# Fitting a minibinder to the helical face of a NifU domain

How should a helical binder cover a surface where aromatic rings and leucines lie among glutamines and glycines? The nonpolar groups offer area to bury, the amides need partners if they lose their water, and the glycines leave stretches of backbone exposed. This was the problem posed by the target, a NIF system FeS cluster assembly NifU C-terminal domain-containing protein from Chloroflexota.

Target sequence: MEEQLRGLIEQLSAYIETYHGGEVEYIGFDGKVVKVRLGGACLGCPLSPVTLKGWVEGTIKQFFPEIHVEEESAS

Starting minibinder, 79 residues: SMIRRFRRIFERVAAEEIEKVESRLSEREIDSIYREMDGMFQVLVAFYRLTGGKVSLKKADNFARWAARRIIADVLANQ

This is the structural model for those sequences.
Amino acid sequence: MEEQLRGLIEQLSAYIETYHGGEVEYIGFDGKVVKVRLGGACLGCPLSPVTLKGWVEGTIKQFFPEIHVEEESAS
Amino acid sequence: SMIRRFRRIFERVAAEEIEKVESRLSEREIDSIYREMDGMFQVLVAFYRLTGGKVSLKKADNFARWAARRIIADVLANQ
């Protein structure tokens, strides 16, 4: 499961970077919660962390409905 | 092939969801939605490969519909 989650997040990061100007880094997975670090490129307006989390969690839930996503980045 | 079937699902679902709100979208916005749907199609194909082919047609349909609705919502929100 973790390998598939990591791979899915890597593909999502590529999509988000291409179409939304954001960045997603896989941090870890404890069996229920996958932790990610969210950011964005300075070329144009980066997506807010809420919007990026929405894309990541929504996509994960389509394939793994029991998995939750938490952001690790400091604010 | 399954990948060709996934593509047909994405094309059909995008058209269906766009039609629901077509009067609220410009041609440029419609083109953008199709392009972004192609990006989400690539995400599904990558996941299909990562799982050794464990993505059903129903799962692909559900994912395509979710993605189309989210993309369209973002477009409408940015008008």

The binder met this mostly helical site with its helices 2 and 3. A script chose the changes, and each mutant was built from the running best and compared with it. All structures and shifts in binding were computed, and none was measured.

## 1. E36V/M40V/I71M

On binder helix 2, Glu36 hydrogen-bonded to target Tyr15 and His20 and touched Tyr19, while Met40 lay against target Tyr15 and Trp55. Ile71, on helix 3, also met Trp55. The triple change gave a predicted loss of affinity.

Both valines reached only target Tyr15, and Met71 stayed on Trp55. The short, branched side chains probably gave up too much reach and hydrogen bonding, despite new contacts elsewhere.

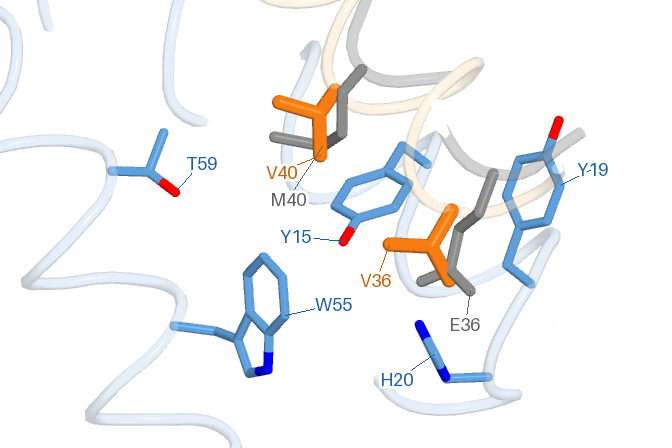
E36V and M40V near target Tyr15, Tyr19, His20 and Trp55, with old side chains gray, new ones orange and target residues blue. Only one of the repeated predictions is pictured each time, with dashes for its possible hydrogen bonds; the text counts only contacts that most of the models share.

## 2. E36F/V43L/F47L

Along binder helix 2, Glu36 bonded to target Tyr15 and His20, Val43 grazed target Leu8, Gln11, Leu12 and Tyr15, and Phe47 sat among target Leu8, Phe63 and Phe64. Placed in the running best, these changes shifted predicted binding unfavorably.

Phe36 touched target Tyr19 and Trp55 without hydrogen bonding, and Leu47 retained only target Phe63. Leu43 engaged the residues that valine had skimmed, but this apparently could not offset the losses on either side.

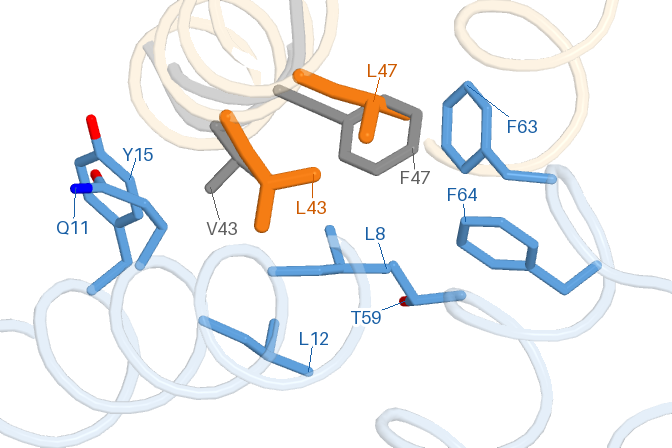
V43L and F47L with target Leu8, Gln11, Leu12, Tyr15, Phe63 and Phe64.

## 3. W66F

Trp66, on binder helix 3, covered target Trp55, Gly58, Thr59 and Gln62. In the model, W66F seemed to enhance affinity, and the mutant became the running best.

Phe66 covered the same residues. Binder Met40, Val43 and Phe47 gained contact with target Leu12, Gln11 and Gln4, respectively, while Lys59 left target Phe63. The smaller ring may have let helix 2 settle closer while still filling its own site.

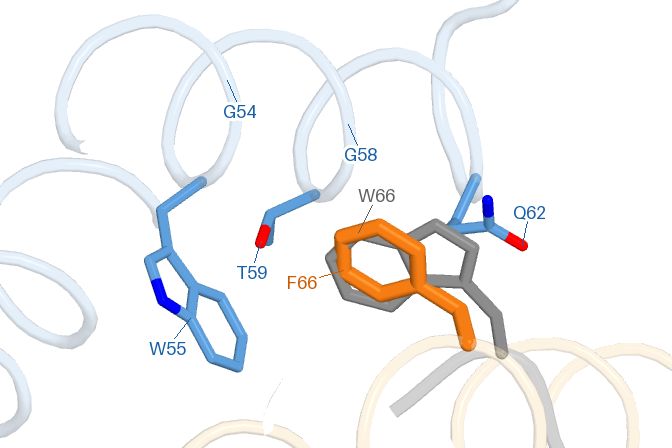
W66F against target Trp55, Gly58, Thr59 and Gln62.

## 4. G39I

Gly39, on binder helix 2, made only glancing contact with target Tyr15 and Tyr19. Carrying G39I, the binder formed a predicted interaction far weaker than that of the running best.

Ile39 reached target His20, but binder Glu36 lost its hydrogen bond to Tyr15, and the backbone of binder Arg35 lost its bond to Tyr19. Although contacts appeared elsewhere, the added bulk likely pushed this end of the helix out of position.

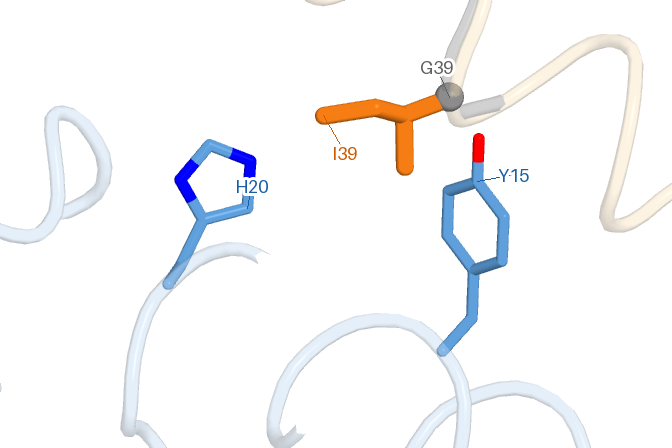
G39I near target Tyr15 and His20, with the old binder laid onto the new pose.

## 5. G39D/F63W/R70V

Binder Gly39 lay near the target tyrosines, and binder Phe63 rested on target Thr59, Gln62 and Phe63. Arg70, further along helix 3, bonded to the backbone of target Thr51 and lay over Gly54 and Trp55. The changes rendered the modelled binder far less sticky toward the target.

Asp39 hydrogen-bonded to target Tyr19, which lost its bond to the binder's Arg35 backbone. Trp63 lost target Gln62, and Val70 kept only Trp55. Filling the space at position 39 may again have hurt, though its share could not be separated.

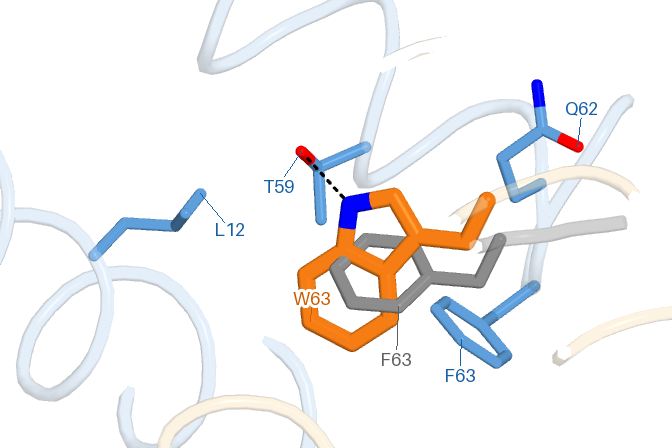
Binder change F63W with target Leu12, Thr59, Gln62 and Phe63.

## 6. F47W

Binder Phe47 was now surrounded by target Gln4, Leu8, Phe63 and Phe64. Binding after F47W was tentatively predicted to be greatly reduced.

Trp47 held only target Phe63. Binder Thr51 also lost target Gln4, and Met40 lost Leu12. The indole was probably the wrong size or shape to sit here without disturbing its neighbors.

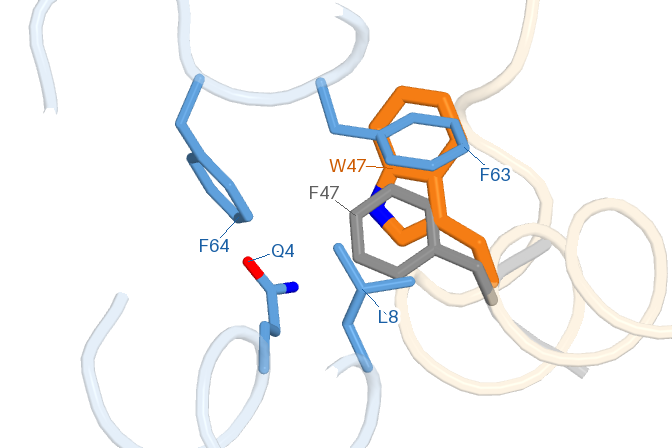
F47W among target Gln4, Leu8, Phe63 and Phe64.

## 7. I71M

Binder Ile71 leaned on target Trp55 from helix 3. I71M gave parity in predicted affinity and was not carried forward.

Met71 kept that contact, while binder Val43 gained target Tyr15 and binder Ala67 gained Trp55. Either nonpolar side chain seemed adequate, which suggested that the first mutant had suffered mainly from its valines.

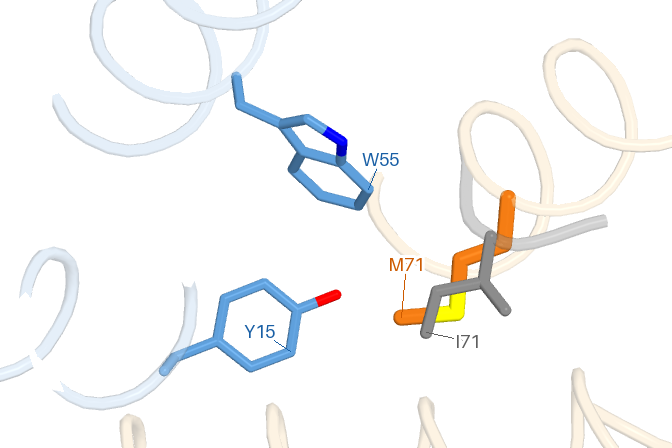
I71M beside target Tyr15 and Trp55.

## 8. R70Q

Binder Arg70 stretched across target Gly54 and Trp55 to bond with the backbone of target Thr51. Introduced into the running best, R70Q left computed binding about where it was, so arginine stayed.

Gln70 touched only Trp55, and a hydrogen bond from binder Asp74 to that tryptophan also disappeared. These polar bonds may have been worth little, as is common where water competes for them.

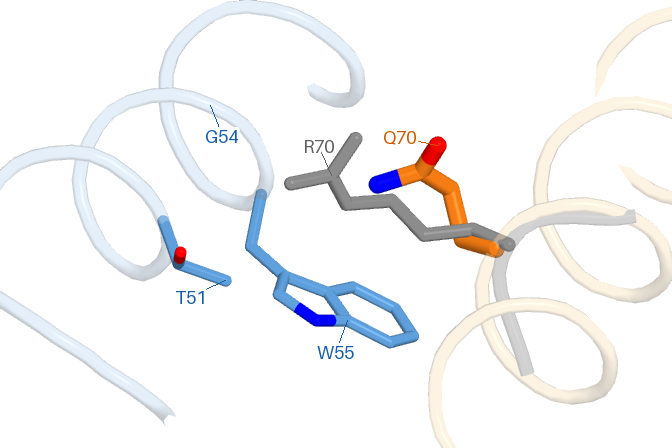
R70Q with target Thr51, Gly54 and Trp55.

## 9. E36N

Binder Glu36 hydrogen-bonded to target Tyr15 and His20 and lay against Tyr15 and Tyr19. E36N appeared to enhance predicted affinity and joined W66F in the running best.

Asn36 kept the same partners, although the backbone bond from binder Arg35 to target Tyr19 was lost. The contacts alone did not explain the gain. A neutral amide may have been less costly than a carboxylate to withdraw from water beside the rings.

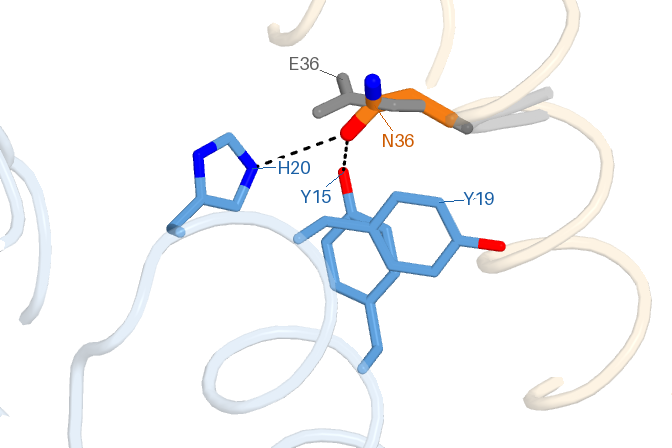
E36N with target Tyr15, Tyr19 and His20.

## 10. K59V/N62S/R70Q

On binder helix 3, Lys59 bonded to the backbone of target Gln62, Asn62 only brushed that glutamine, and Arg70 spanned target Thr51, Gly54 and Trp55. With these changes, the modelled interaction was stronger than that of the running best, and all three were carried forward.

Val59 met target Phe63, Ser62 hydrogen-bonded to target Gln62, and Gln70 kept Trp55. Since R70Q had been neutral earlier, the new nonpolar contact and short polar link were plausible sources of the gain, but neither was tested alone.

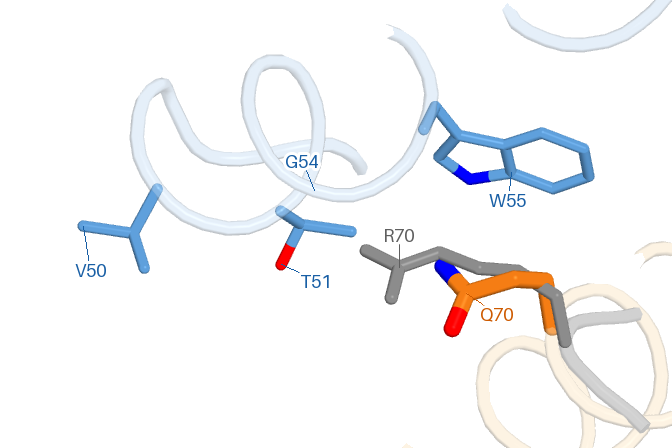
R70Q near target Val50, Thr51, Gly54 and Trp55.

## 11. R35V/V43T/I71V

Binder Arg35 scarcely reached target Tyr19, Val43 touched target Gln11, and Ile71 met target Trp55. The changes made the binder less sticky in the prediction.

Val35 settled against Tyr19, and Thr43 and Val71 kept their predecessors' partners, but binder Met40 lost target Leu12. A hydroxyl near the target's leucines or thinner coverage of Trp55 could each have contributed.

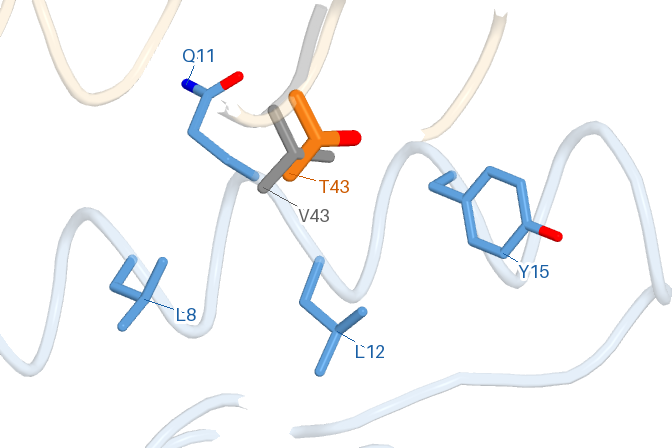
V43T facing target Leu8, Gln11, Leu12 and Tyr15.

## 12. D74Y

Asp74, late in binder helix 3, lay at the fringe of target His20, Pro46 and Leu47. Computed binding after D74Y was, tentatively, unchanged, and aspartate was retained.

Tyr74 reached target His20, Leu43 and Val50. These added contacts brought no evident benefit, perhaps because a ring at the rim remained partly exposed.

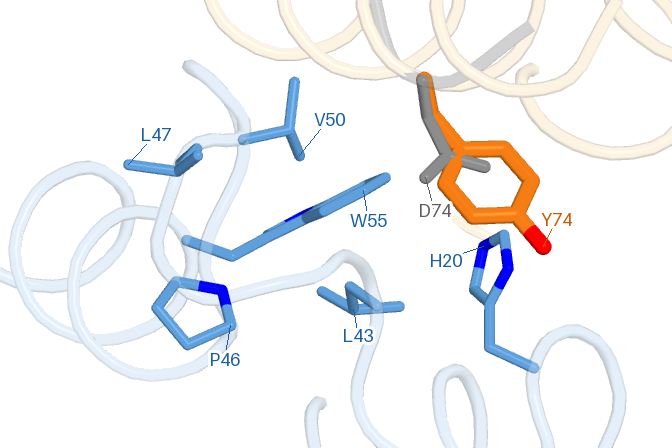
D74Y with target His20, Leu43, Pro46, Leu47 and Val50.

## 13. T51Y/F66S/Q70L

Binder Thr51 touched target Gln4, Phe66 covered target Trp55, Gly58, Thr59 and Gln62, and Gln70 adjoined Trp55. This mutant produced a large loss of predicted affinity.

Tyr51 kept Gln4 and bonded to the backbone of target Glu3, and Leu70 stayed on Trp55. Ser66 offered only a hydrogen bond to target Gln62. Removing the ring was probably costly, although binder Leu50 also lost its hold on target Gln4 and Gly7.

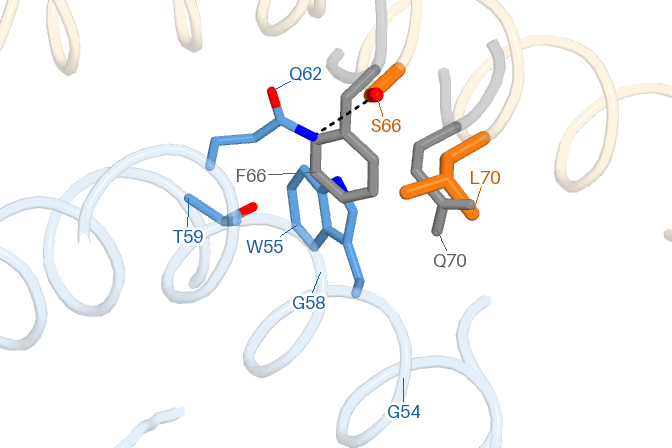
F66S and Q70L over target Gly54, Trp55, Gly58, Thr59 and Gln62.

## 14. N36Q

In the running best, binder Asn36 hydrogen-bonded to target Tyr15 and nestled against Tyr15 and Tyr19. N36Q shifted modelled binding unfavorably.

Gln36 made the same contacts, so they offered no explanation. Glutamine shares glutamate's length, and both fared worse than asparagine, hinting that a short polar side chain mattered beyond any effect of charge.

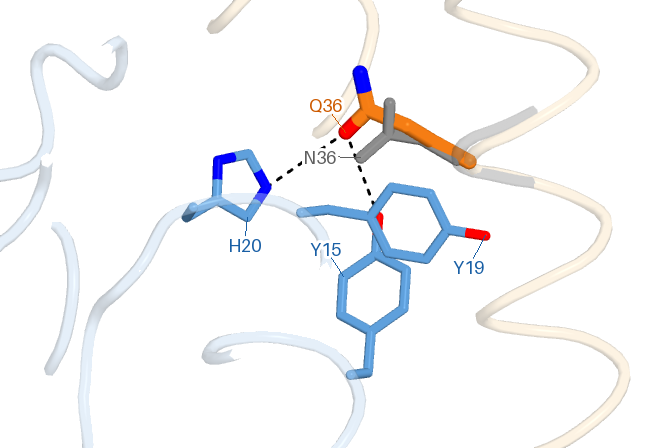
N36Q beside target Tyr15, Tyr19 and His20.

## 15. V43L

Val43, midway along the contact face of binder helix 2, touched target Gln11. V43L seemed to diminish computed affinity.

Leu43 kept Gln11 and added target Leu12, while binder Met40 lost that same leucine. The larger side chain may have displaced a well-placed neighbor.

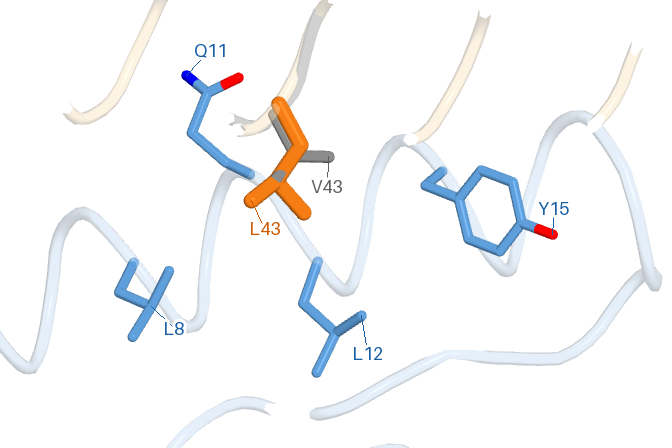
V43L with target Leu8, Gln11, Leu12 and Tyr15.

## 16. F66L

Binder Phe66 lay across target Trp55, Gly58, Thr59 and Gln62. Carrying F66L, the binder was predicted to interact far more weakly than the running best.

Leu66 kept Gly58 and Gln62 but lost Trp55 and Thr59. Nonpolar character alone appeared insufficient. A flat ring probably spanned the shallow surface over the glycine better than a branched chain could.

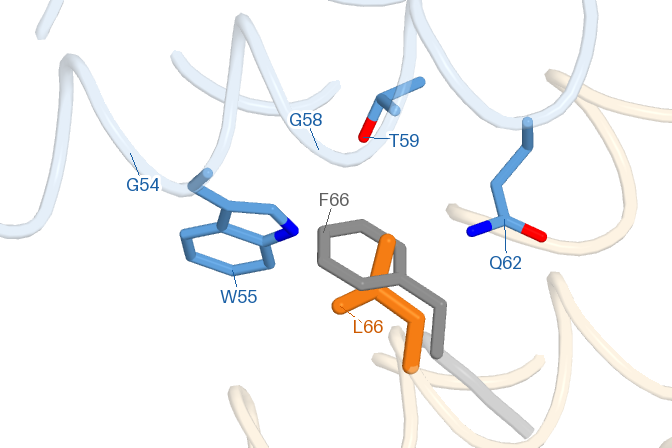
F66L against target Trp55, Gly58, Thr59 and Gln62.

## 17. F66H

The same binder Phe66, over target Gly58 and its helical neighbors, was changed to histidine. This left the binder much less sticky toward the target in the model.

His66 touched target Gly58, Thr59 and Gln62 and hydrogen-bonded to the backbone and side chain of Thr59, but it lost Trp55. The new bonds apparently repaid neither that loss nor the burial of a polar ring.

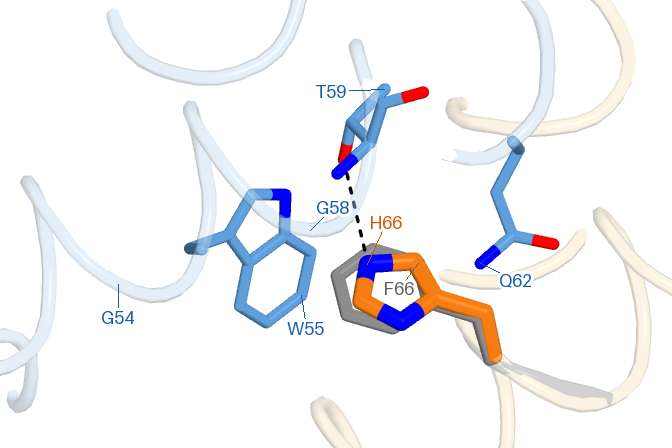
F66H with target Trp55, Gly58, Thr59 and Gln62.

## 18. F47W

Binder Phe47 still contacted target Gln4, Leu8, Phe63 and Phe64 when F47W recurred in the updated running best. Predicted binding after the change was, tentatively, much reduced.

This time Trp47 retained all those partners, but binder Val43 lost target Gln11, and binder Leu50 and Thr51 lost target Gln4. In both backgrounds, the larger ring seemed to pry neighboring parts of helix 2 away.

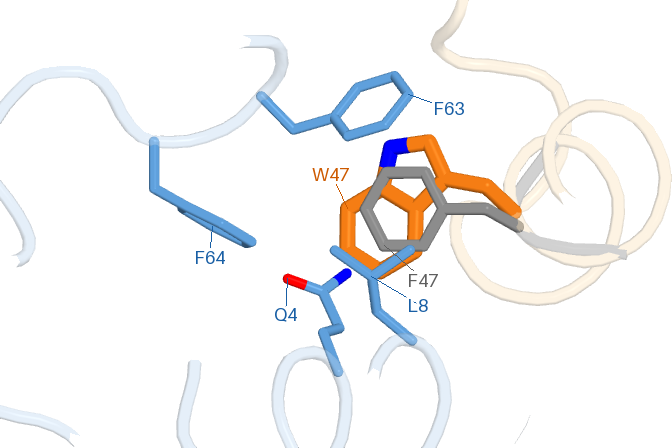
F47W beside target Gln4, Leu8, Phe63 and Phe64.

## 19. L50Y

Leu50, near the end of binder helix 2, rested on target Gln4 and Gly7. L50Y led to a predicted loss of affinity.

Tyr50 touched target Glu3 and Gln4 and bonded to the Glu3 backbone, but no longer covered Gly7. A peripheral hydrogen bond was probably a poor exchange for a close fit over the glycine.

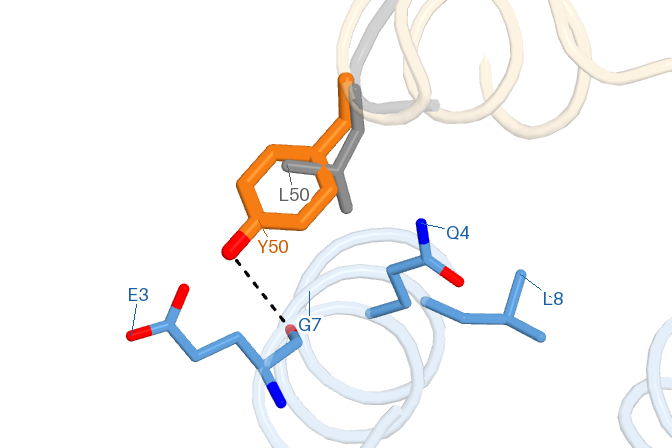
L50Y with target Glu3, Gln4, Gly7 and Leu8.

## The resulting design

The overall best was mutant 10, carrying E36N/K59V/N62S/W66F/R70Q relative to the start. It was predicted to bind far better than the starting design, and its interface was modelled with confidence.

Final sequence: SMIRRFRRIFERVAAEEIEKVESRLSEREIDSIYRNMDGMFQVLVAFYRLTGGKVSLKVADSFARFAARQIIADVLANQ

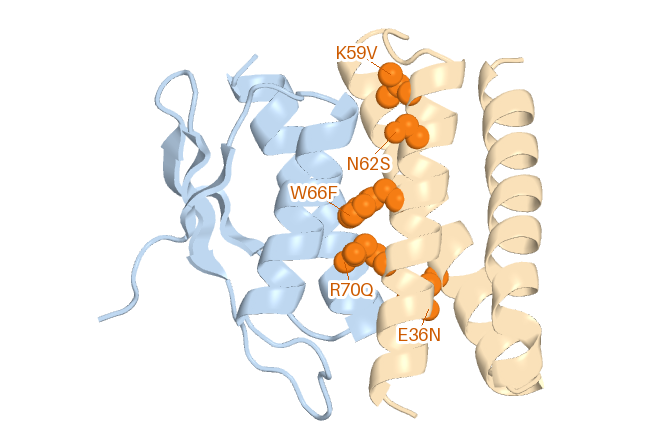
The whole final complex, with the target pale blue, the binder pale orange and side chains that differ from the start as orange spheres.

## What this target wants from a binder

The predictions favored an interface carried by phenylalanines at binder positions 47 and 66. Phe47 fitted among target Gln4, Leu8, Phe63 and Phe64, where tryptophan was strongly disfavored. Phe66 spanned target Gly58 and reached Trp55, faring better than tryptophan and far better than leucine or histidine.

Around these rings, the favored binder kept nonpolar support: Met40 against target Leu12, Tyr15 and Trp55, a compact Val43 at target Gln11, and Leu50 over target Gly7. Binder Leu44 and Phe63 met target Phe63, though neither was tested alone. Beside the target tyrosines, position 36 did best with the short amide of asparagine. Val59 and Ser62 were favored as part of a joint change, while position 70 accepted arginine or glutamine, 71 isoleucine or methionine, and 74 aspartate or tyrosine.

The predictions argued against adding bulk at binder Gly39, enlarging positions 43, 47 or 50, and trading close nonpolar fit for extra hydrogen bonds.